Notebook: a helical minibinder against an actinomycete protein-tyrosine phosphatase

An arginine on a loop, reached by two acidic side chains of the binder, was the most distinctive feature of this site. It belongs to the target, a protein-tyrosine phosphatase from Actinomycetes (the chain shown may be one domain of it). Enzymes of this family remove phosphate from tyrosine. The effects described below are likely but unverified: structures and outcomes alike were computed, not measured.

Target sequence: MLSVLVVCTGNICRSPAAQLVLGSALDDSVAVTSAGTGAVVGAPVAPRMAGLLSGRGLDPSGFVARPLTEGLVRSADVVLAMTRGHRAAVLELAPAALRRSFLLTELAVIAERLGPGTARSEDAARLAEVVAAAPRARASLDLDRDAPDVEDPYGRTDDVYRRVLDRIEAEAARLVAALRR
Starting binder sequence: MKKKKLSKEEIKDDIKMFVQIFGEDNLEVLLKYIKENIPVKYNKDIIIEALRLYLGEEVFEKRKKEIEKMFDELQ

A model of the two together, with the target as the first chain:
Amino acid sequence: MLSVLVVCTGNICRSPAAQLVLGSALDDSVAVTSAGTGAVVGAPVAPRMAGLLSGRGLDPSGFVARPLTEGLVRSADVVLAMTRGHRAAVLELAPAALRRSFLLTELAVIAERLGPGTARSEDAARLAEVVAAAPRARASLDLDRDAPDVEDPYGRTDDVYRRVLDRIEAEAARLVAALRR
Amino acid sequence: MKKKKLSKEEIKDDIKMFVQIFGEDNLEVLLKYIKENIPVKYNKDIIIEALRLYLGEEVFEKRKKEIEKMFDELQ
């Protein structure tokens, strides 16, 4: 079982959405969890995001927000940050995570550019191949162009929440399609 | 505690990425990464080359004492 940790600030909007979307899109060989750099500890998914997720067939009802810790970063096989600031926070806690910490959008781009791998059976095996090759491929990317931050919807309008969830779903679909080529 | 054997290119890539993420503002995170994850004893020249290249000469010279202290602390 390959573990993926998704990181945002509050752990009530972006990272729970990414957790549920990725968890649904990837097979059972990958476990997706999330945490927040300034988590609203114990909170459910924010109501506006929970409603959108439910409307897309995902179940947010069991989710509980939790703080990002060094232990969580160390135990994760892959860390996905919603923004550059979140990635920096992960690396401040655990610099050793550099080679396995990515922006959500960065990893999908890298997977596409690497093309078909040798592992064919499970999403975890393909993702492990991508992560192993990623540091080299990443060094040549234009991250500002190729890996934009995921916008913070908190306190914003319904359109912002929808746009953010659409973006997360698109990036998840992009990653999954690349893993399965 | 075992450090992964990294190629010369991988060491440069890692240092480049850290400088891109943190710049001058949190050099201590980069130095901690180097100390804990790169076998510094055998890679001093490439680490210094990468730090000069990606921080730039001005920043490297400004922070030179911190960088040298890292090498002194590795026993």

The loop arginine is the target's Arg99. In the starting model, the binder's Glu10 and Asp14, on its first helix, formed salt bridges with it. Further along that helix, Met17, Phe18, Ile21 and Phe22 lay against a mostly apolar stretch of the target, including Ala88, Leu91, Pro95 and Leu98. The binder's second helix added Val29, Lys32, Tyr33 and Asn37 around the target's Glu92, Pro95 and Ala96. Asn26, in the loop between the helices, hydrogen-bonded to the target's Glu92. This design was the first running best.

1. Step 1 was the replacement Phe22 to Trp, on the binder's first helix. It appeared to impair predicted binding to the target, and by a large margin, so Phe22 stayed. Phe22 had packed against the target's Ala88, Leu91 and Glu92. With Trp22 the model settled on no reliable placement, so no new contacts could be read. The larger double ring may have been too bulky for a space that phenylalanine filled.

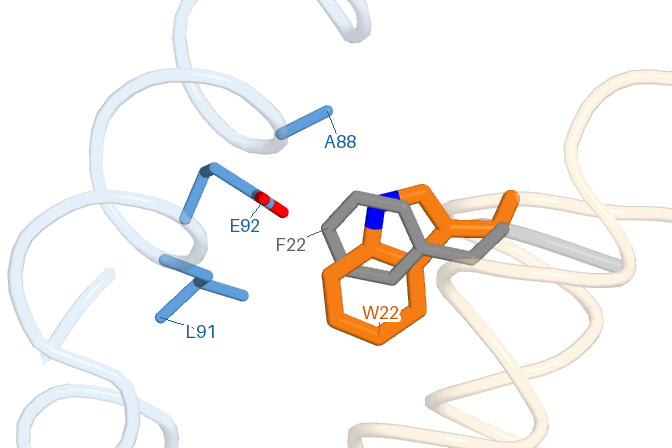
Close-up of Phe22 to Trp, with the old side chain in gray, the new one in orange and the target's Ala88, Leu91 and Glu92 in blue. Only one of the repeated predictions is pictured each time, with dashes for its possible hydrogen bonds; only those that persist from model to model count as bonds in the text.

2. Step 2 was the replacement Phe22 to Lys, at the same position. The predicted effect on target engagement was a large reduction relative to the running best, and Phe22 was kept again. The contacts at stake were the same three: Ala88, Leu91 and Glu92 of the target. Lys22 had no dependable modelled position. Its positive charge might have suited Glu92, but a flexible charged chain probably could not replace an aromatic ring beside alanine and leucine.

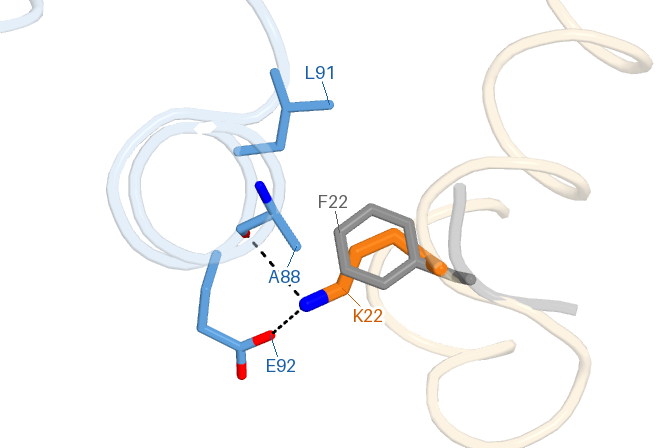
Close-up of Phe22 to Lys, with the target's Ala88, Leu91 and Glu92.

3. Step 3 was the replacement Tyr33 to Glu, on the binder's second helix. The complex between the target and this variant was predicted to bind far less tightly than the running best, which stood unchanged. Tyr33 had lain across the target's Pro95, Ala96 and Leu98. The model gave Glu33 no trustworthy pose. A negative charge was probably a poor substitute for an aromatic ring on that largely apolar patch.

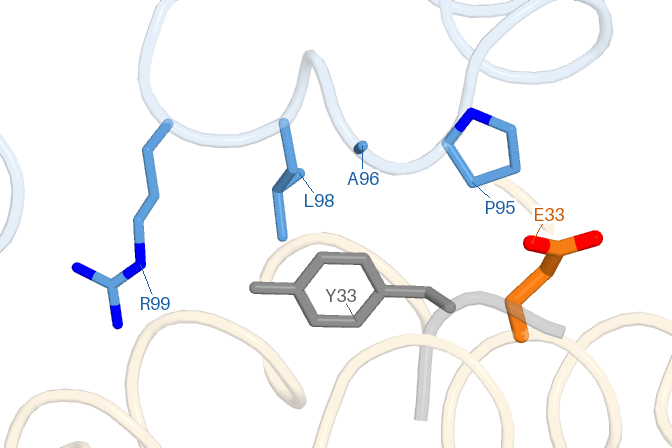
Close-up of Tyr33 to Glu, with the target's Pro95, Ala96, Leu98 and Arg99.

4. Step 4 combined three replacements on the first helix: Glu10 to Asp, Asp14 to Glu and Met17 to Phe. What the set did to predicted binding, relative to the running best, was reduce it greatly; none was carried forward. Glu10 and Asp14 had both paired with the target's Arg99, and Met17 had packed on the target's Leu98 and Arg138. The new contacts could not be read with confidence. Both acids kept their charge but changed length, which may have disturbed the pairing with Arg99. The share of each replacement remained unknown.

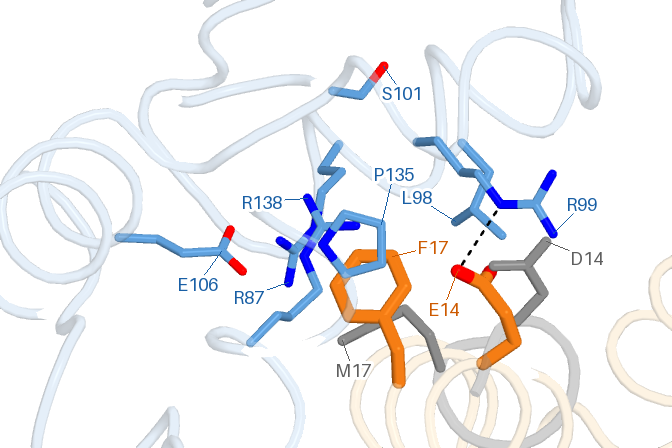
Close-up of Met17 to Phe and Asp14 to Glu, with the target's Arg87, Leu98, Arg99, Ser101, Glu106, Pro135 and Arg138.

5. Step 5 combined Phe18 to Tyr, Gln20 to Tyr and Tyr33 to Phe. The set was expected to render the binder less potent than the running best, a plain loss, and was dropped. Phe18 had packed on the target's Pro95 and Leu98, and Tyr33 on Pro95, Ala96 and Leu98, while Gln20 had no steady contact with the target. No firm pose emerged for the new side chains. One hydroxyl was added at position 18 and one removed at 33, so a mismatch in polarity is possible, but the set could not show where.

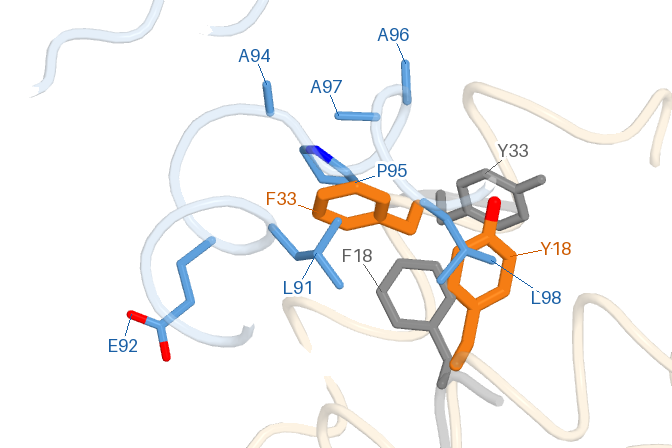
Close-up of Tyr33 to Phe and Phe18 to Tyr, the variant laid onto the earlier design's pose, with the target's Leu91, Glu92, Ala94, Pro95, Ala96, Ala97 and Leu98.

6. Step 6 combined Glu10 to Asp, Phe18 to Tyr and Lys32 to Glu. Standing of this substitution set against the running best: predicted to underperform it by a wide margin, so the design stayed as it was. Before the change, Glu10 had bridged to the target's Arg99, Phe18 had packed on Pro95 and Leu98, and Lys32 had rested on Pro95. Afterward none of the three had a pose worth interpreting. The reversal of charge at position 32 was the most drastic chemical change, but it cannot be singled out as the cause.

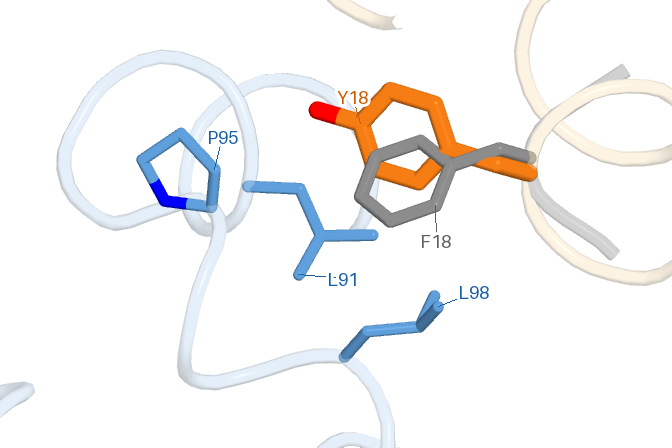
Close-up of Phe18 to Tyr, with the target's Leu91, Pro95 and Leu98.

7. Step 7 was the replacement Ile21 to Val, on the first helix. It appeared to impair predicted binding to the target, a plain rather than large loss, and Ile21 was retained. Ile21 had packed on the target's Arg87 and Ala88. The placement of Val21 was too uncertain to interpret. Valine is smaller by one carbon, so it may have filled the space beside Ala88 less completely.

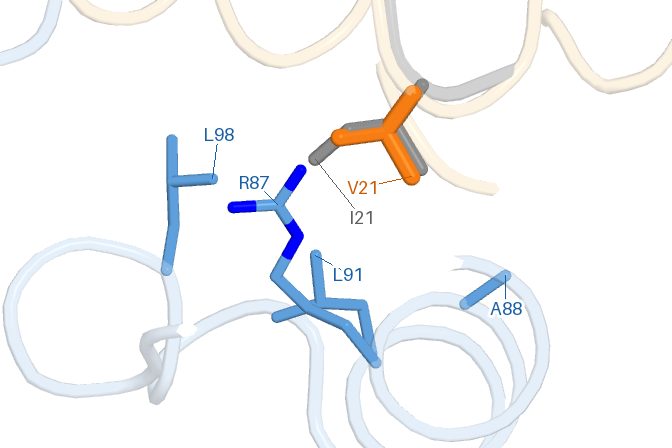
Close-up of Ile21 to Val, with the target's Arg87, Ala88, Leu91 and Leu98.

8. Step 8 combined Asp14 to Glu, Phe18 to Arg and Tyr33 to Ile. The predicted effect of the set on target engagement was a large reduction relative to the running best, and nothing was kept. Asp14 had paired with the target's Arg99 and packed on Leu98; Phe18 and Tyr33 had covered Pro95 and Leu98, with Tyr33 also touching Ala96. The model offered no secure view of the replacements. Losing two aromatic rings from the same patch probably hurt, though the change at Asp14 may have contributed too.

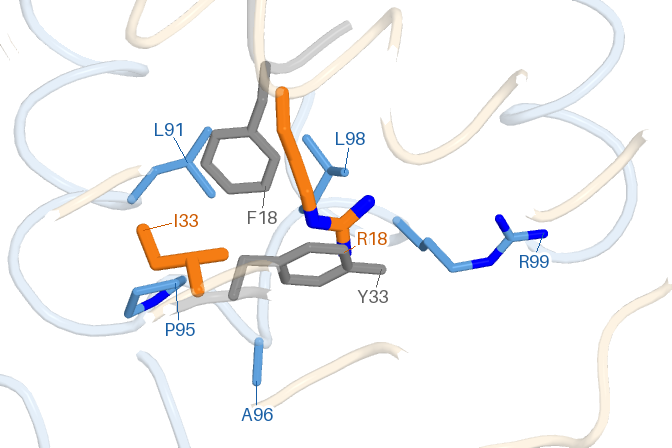
Close-up of Tyr33 to Ile and Phe18 to Arg, the variant laid onto the earlier design's pose, with the target's Leu91, Pro95, Ala96, Leu98 and Arg99.

9. Step 9 was the replacement Tyr33 to Phe, this time alone. The complex between the target and this variant was predicted to bind far less tightly than the running best, so Tyr33 remained. The change removed only a hydroxyl and left the ring that had packed on the target's Pro95, Ala96 and Leu98. Phe33 had no confident placement. Since only packing had been seen for Tyr33, the contacts do not explain so large a loss; the hydroxyl seemed to matter in some way they did not show.

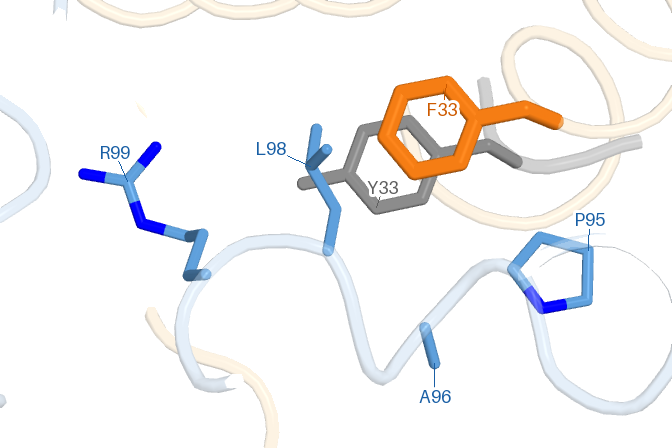
Close-up of Tyr33 to Phe, with the target's Pro95, Ala96, Leu98 and Arg99.

10. Step 10 was the replacement Asn26 to Lys, in the loop between the helices. What it did to predicted binding, relative to the running best, was improve it, and Lys26 was carried forward in a new running best. Asn26 had made a hydrogen bond to the target's Glu92; Lys26 made a salt bridge with the same residue. Opposite charges probably gave a stronger attraction than the neutral amide had.

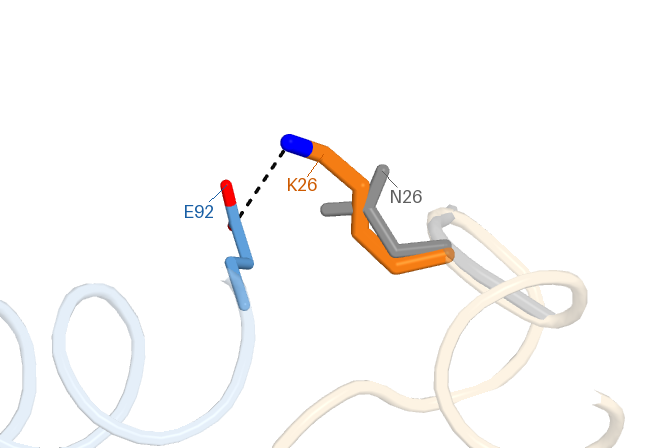
Close-up of Asn26 to Lys, with the target's Glu92.

11. Step 11 was the replacement Lys32 to Arg, on the second helix. It was expected to leave the binder about equally potent relative to the running best, and it was not adopted. Lys32 had packed on the target's Pro95. Arg32 kept that contact and gained a salt bridge with Glu70 and a hydrogen bond to the backbone of Glu92. It also came close to the target's Arg74, a like charge, while the binder's Phe18 lost its packing on Leu91. The gains and costs may have cancelled out.

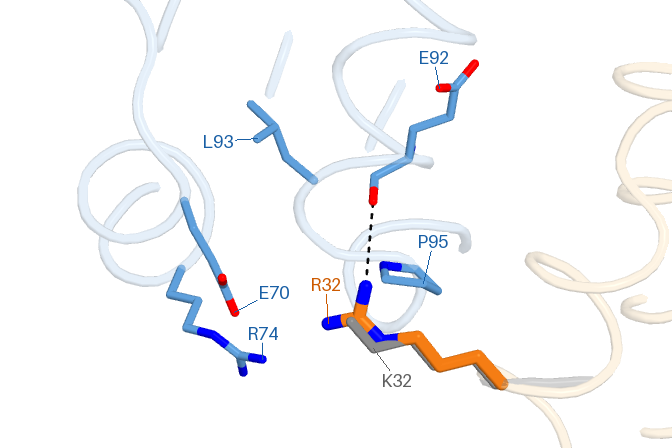
Close-up of Lys32 to Arg, with the target's Glu70, Arg74, Glu92, Leu93 and Pro95.

12. Step 12 was the replacement Val29 to Ile, near the start of the second helix. Standing against the running best: predicted to match it, more or less, so Val29 was left in place. Valine had packed on the target's Glu92 and Pro95, and isoleucine packed on the same two residues. The extra carbon apparently found nothing new to touch.

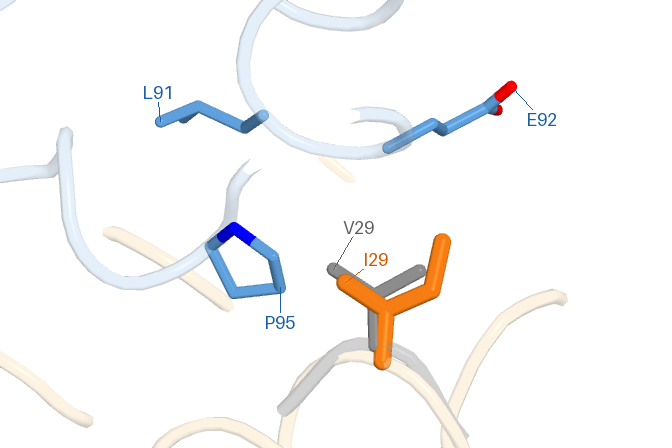
Close-up of Val29 to Ile, with the target's Leu91, Glu92 and Pro95.

13. Step 13 combined Met17 to Glu, Phe18 to Met and Pro39 to Asp. The set appeared to improve predicted binding to the target, and all three replacements entered the running best. Glu17 kept Met17's packing on the target's Leu98 and Arg138 and added salt bridges with Arg87 and Arg138. Met18 held on to Leu98 but gave up Phe18's contacts with Leu91 and Pro95. Position 39 had no steady contact before or after. Elsewhere, the binder's Lys26 gained packing on Glu92, while Ile21 lost its packing on Arg87. The new charge pairs at position 17 are the likeliest source of the gain, but no variant isolated them.

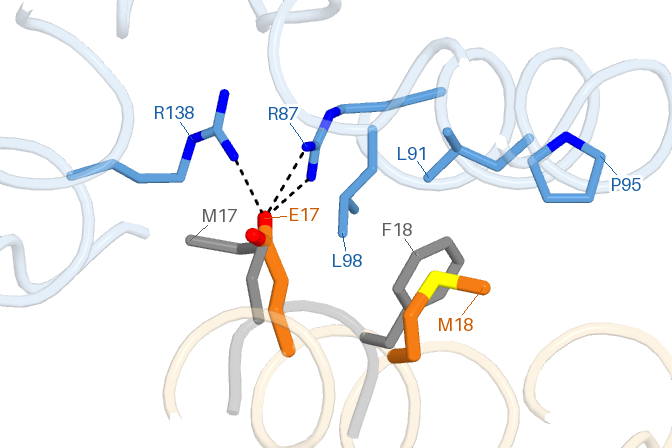
Close-up of Met17 to Glu and Phe18 to Met, with the target's Arg87, Leu91, Pro95, Leu98 and Arg138.

14. Step 14 was the replacement Asn37 to Ser, on the second helix. The predicted effect on target engagement was an improvement relative to the running best, and Ser37 was carried forward. Asn37 had packed on the target's Ala96, whereas the smaller Ser37 only grazed it. The contacts therefore do not explain the gain.

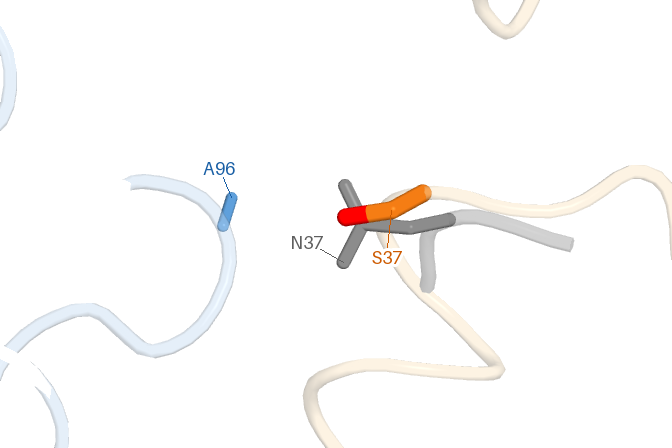
Close-up of Asn37 to Ser, with the target's Ala96.

15. Step 15 combined Leu6 to Glu, Glu9 to Lys and Glu10 to Phe. The complex between the target and this variant was predicted to bind less tightly than the running best, a plain loss, and the set was not kept. Leu6 had packed on the target's Arg99, and Glu6 made no steady contact. Position 9 touched nothing steadily in either version. Phe10 packed on Arg99 and Arg136 but could not keep Glu10's salt bridge with Arg99, and the binder's Asp14 lost its packing there too. Losing a charge partner for Arg99 probably mattered, though the three changes were never separated.

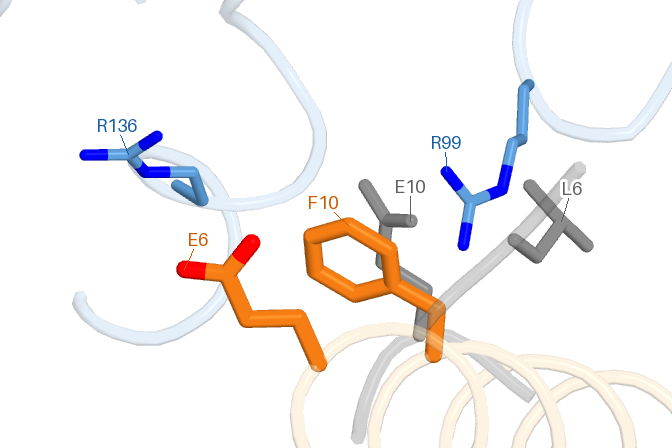
Close-up of Glu10 to Phe and Leu6 to Glu, with the target's Arg99 and Arg136.

The overall best was the design from step 14. It carried Glu17, Met18, Lys26, Ser37 and Asp39, and was predicted to bind far better than the starting design.

Final binder sequence: MKKKKLSKEEIKDDIKEMVQIFGEDKLEVLLKYIKESIDVKYNKDIIIEALRLYLGEEVFEKRKKEIEKMFDELQ

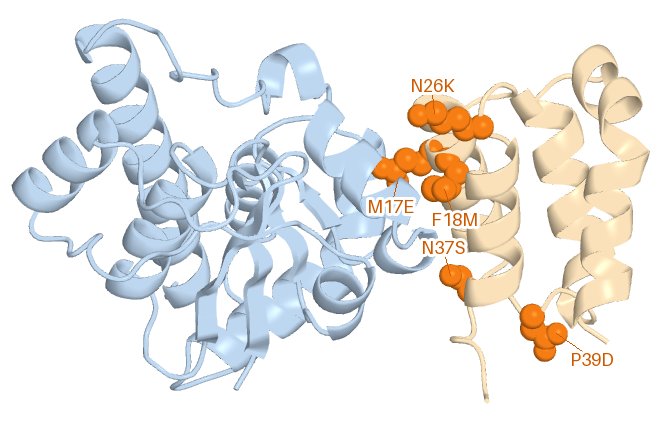
The whole final complex, with the target in pale blue, the binder in pale orange and the side chains that differ from the start shown as orange spheres.

What this target wants from a binder

The predictions favored apolar side chains over the target's helical patch and opposite charges around its rim. At position 22, phenylalanine was preferred over both tryptophan and lysine, against Ala88, Leu91 and Glu92. At 33, tyrosine was needed: glutamate and even phenylalanine brought large predicted losses on their own. Ile21 was favored over valine, while position 29 accepted valine or isoleucine equally.

For charge, the clearest lesson was a lysine at 26 facing the target's Glu92. Acids at 10 and 14 facing Arg99 were also favored, with the original lengths looking safer, although every change there came in a set. Glutamate at 17, near Arg87 and Arg138, looked promising with the same caveat. At 32, lysine and arginine were about equal; glutamate appeared only in a losing set.

Position 18 tolerated methionine in a winning set, while tyrosine and arginine appeared only in losing ones. Serine at 37 was favored for reasons the contacts did not reveal. The predictions advised against resizing or charging the side chain at 22, altering Tyr33, or giving up the acidic partners of Arg99.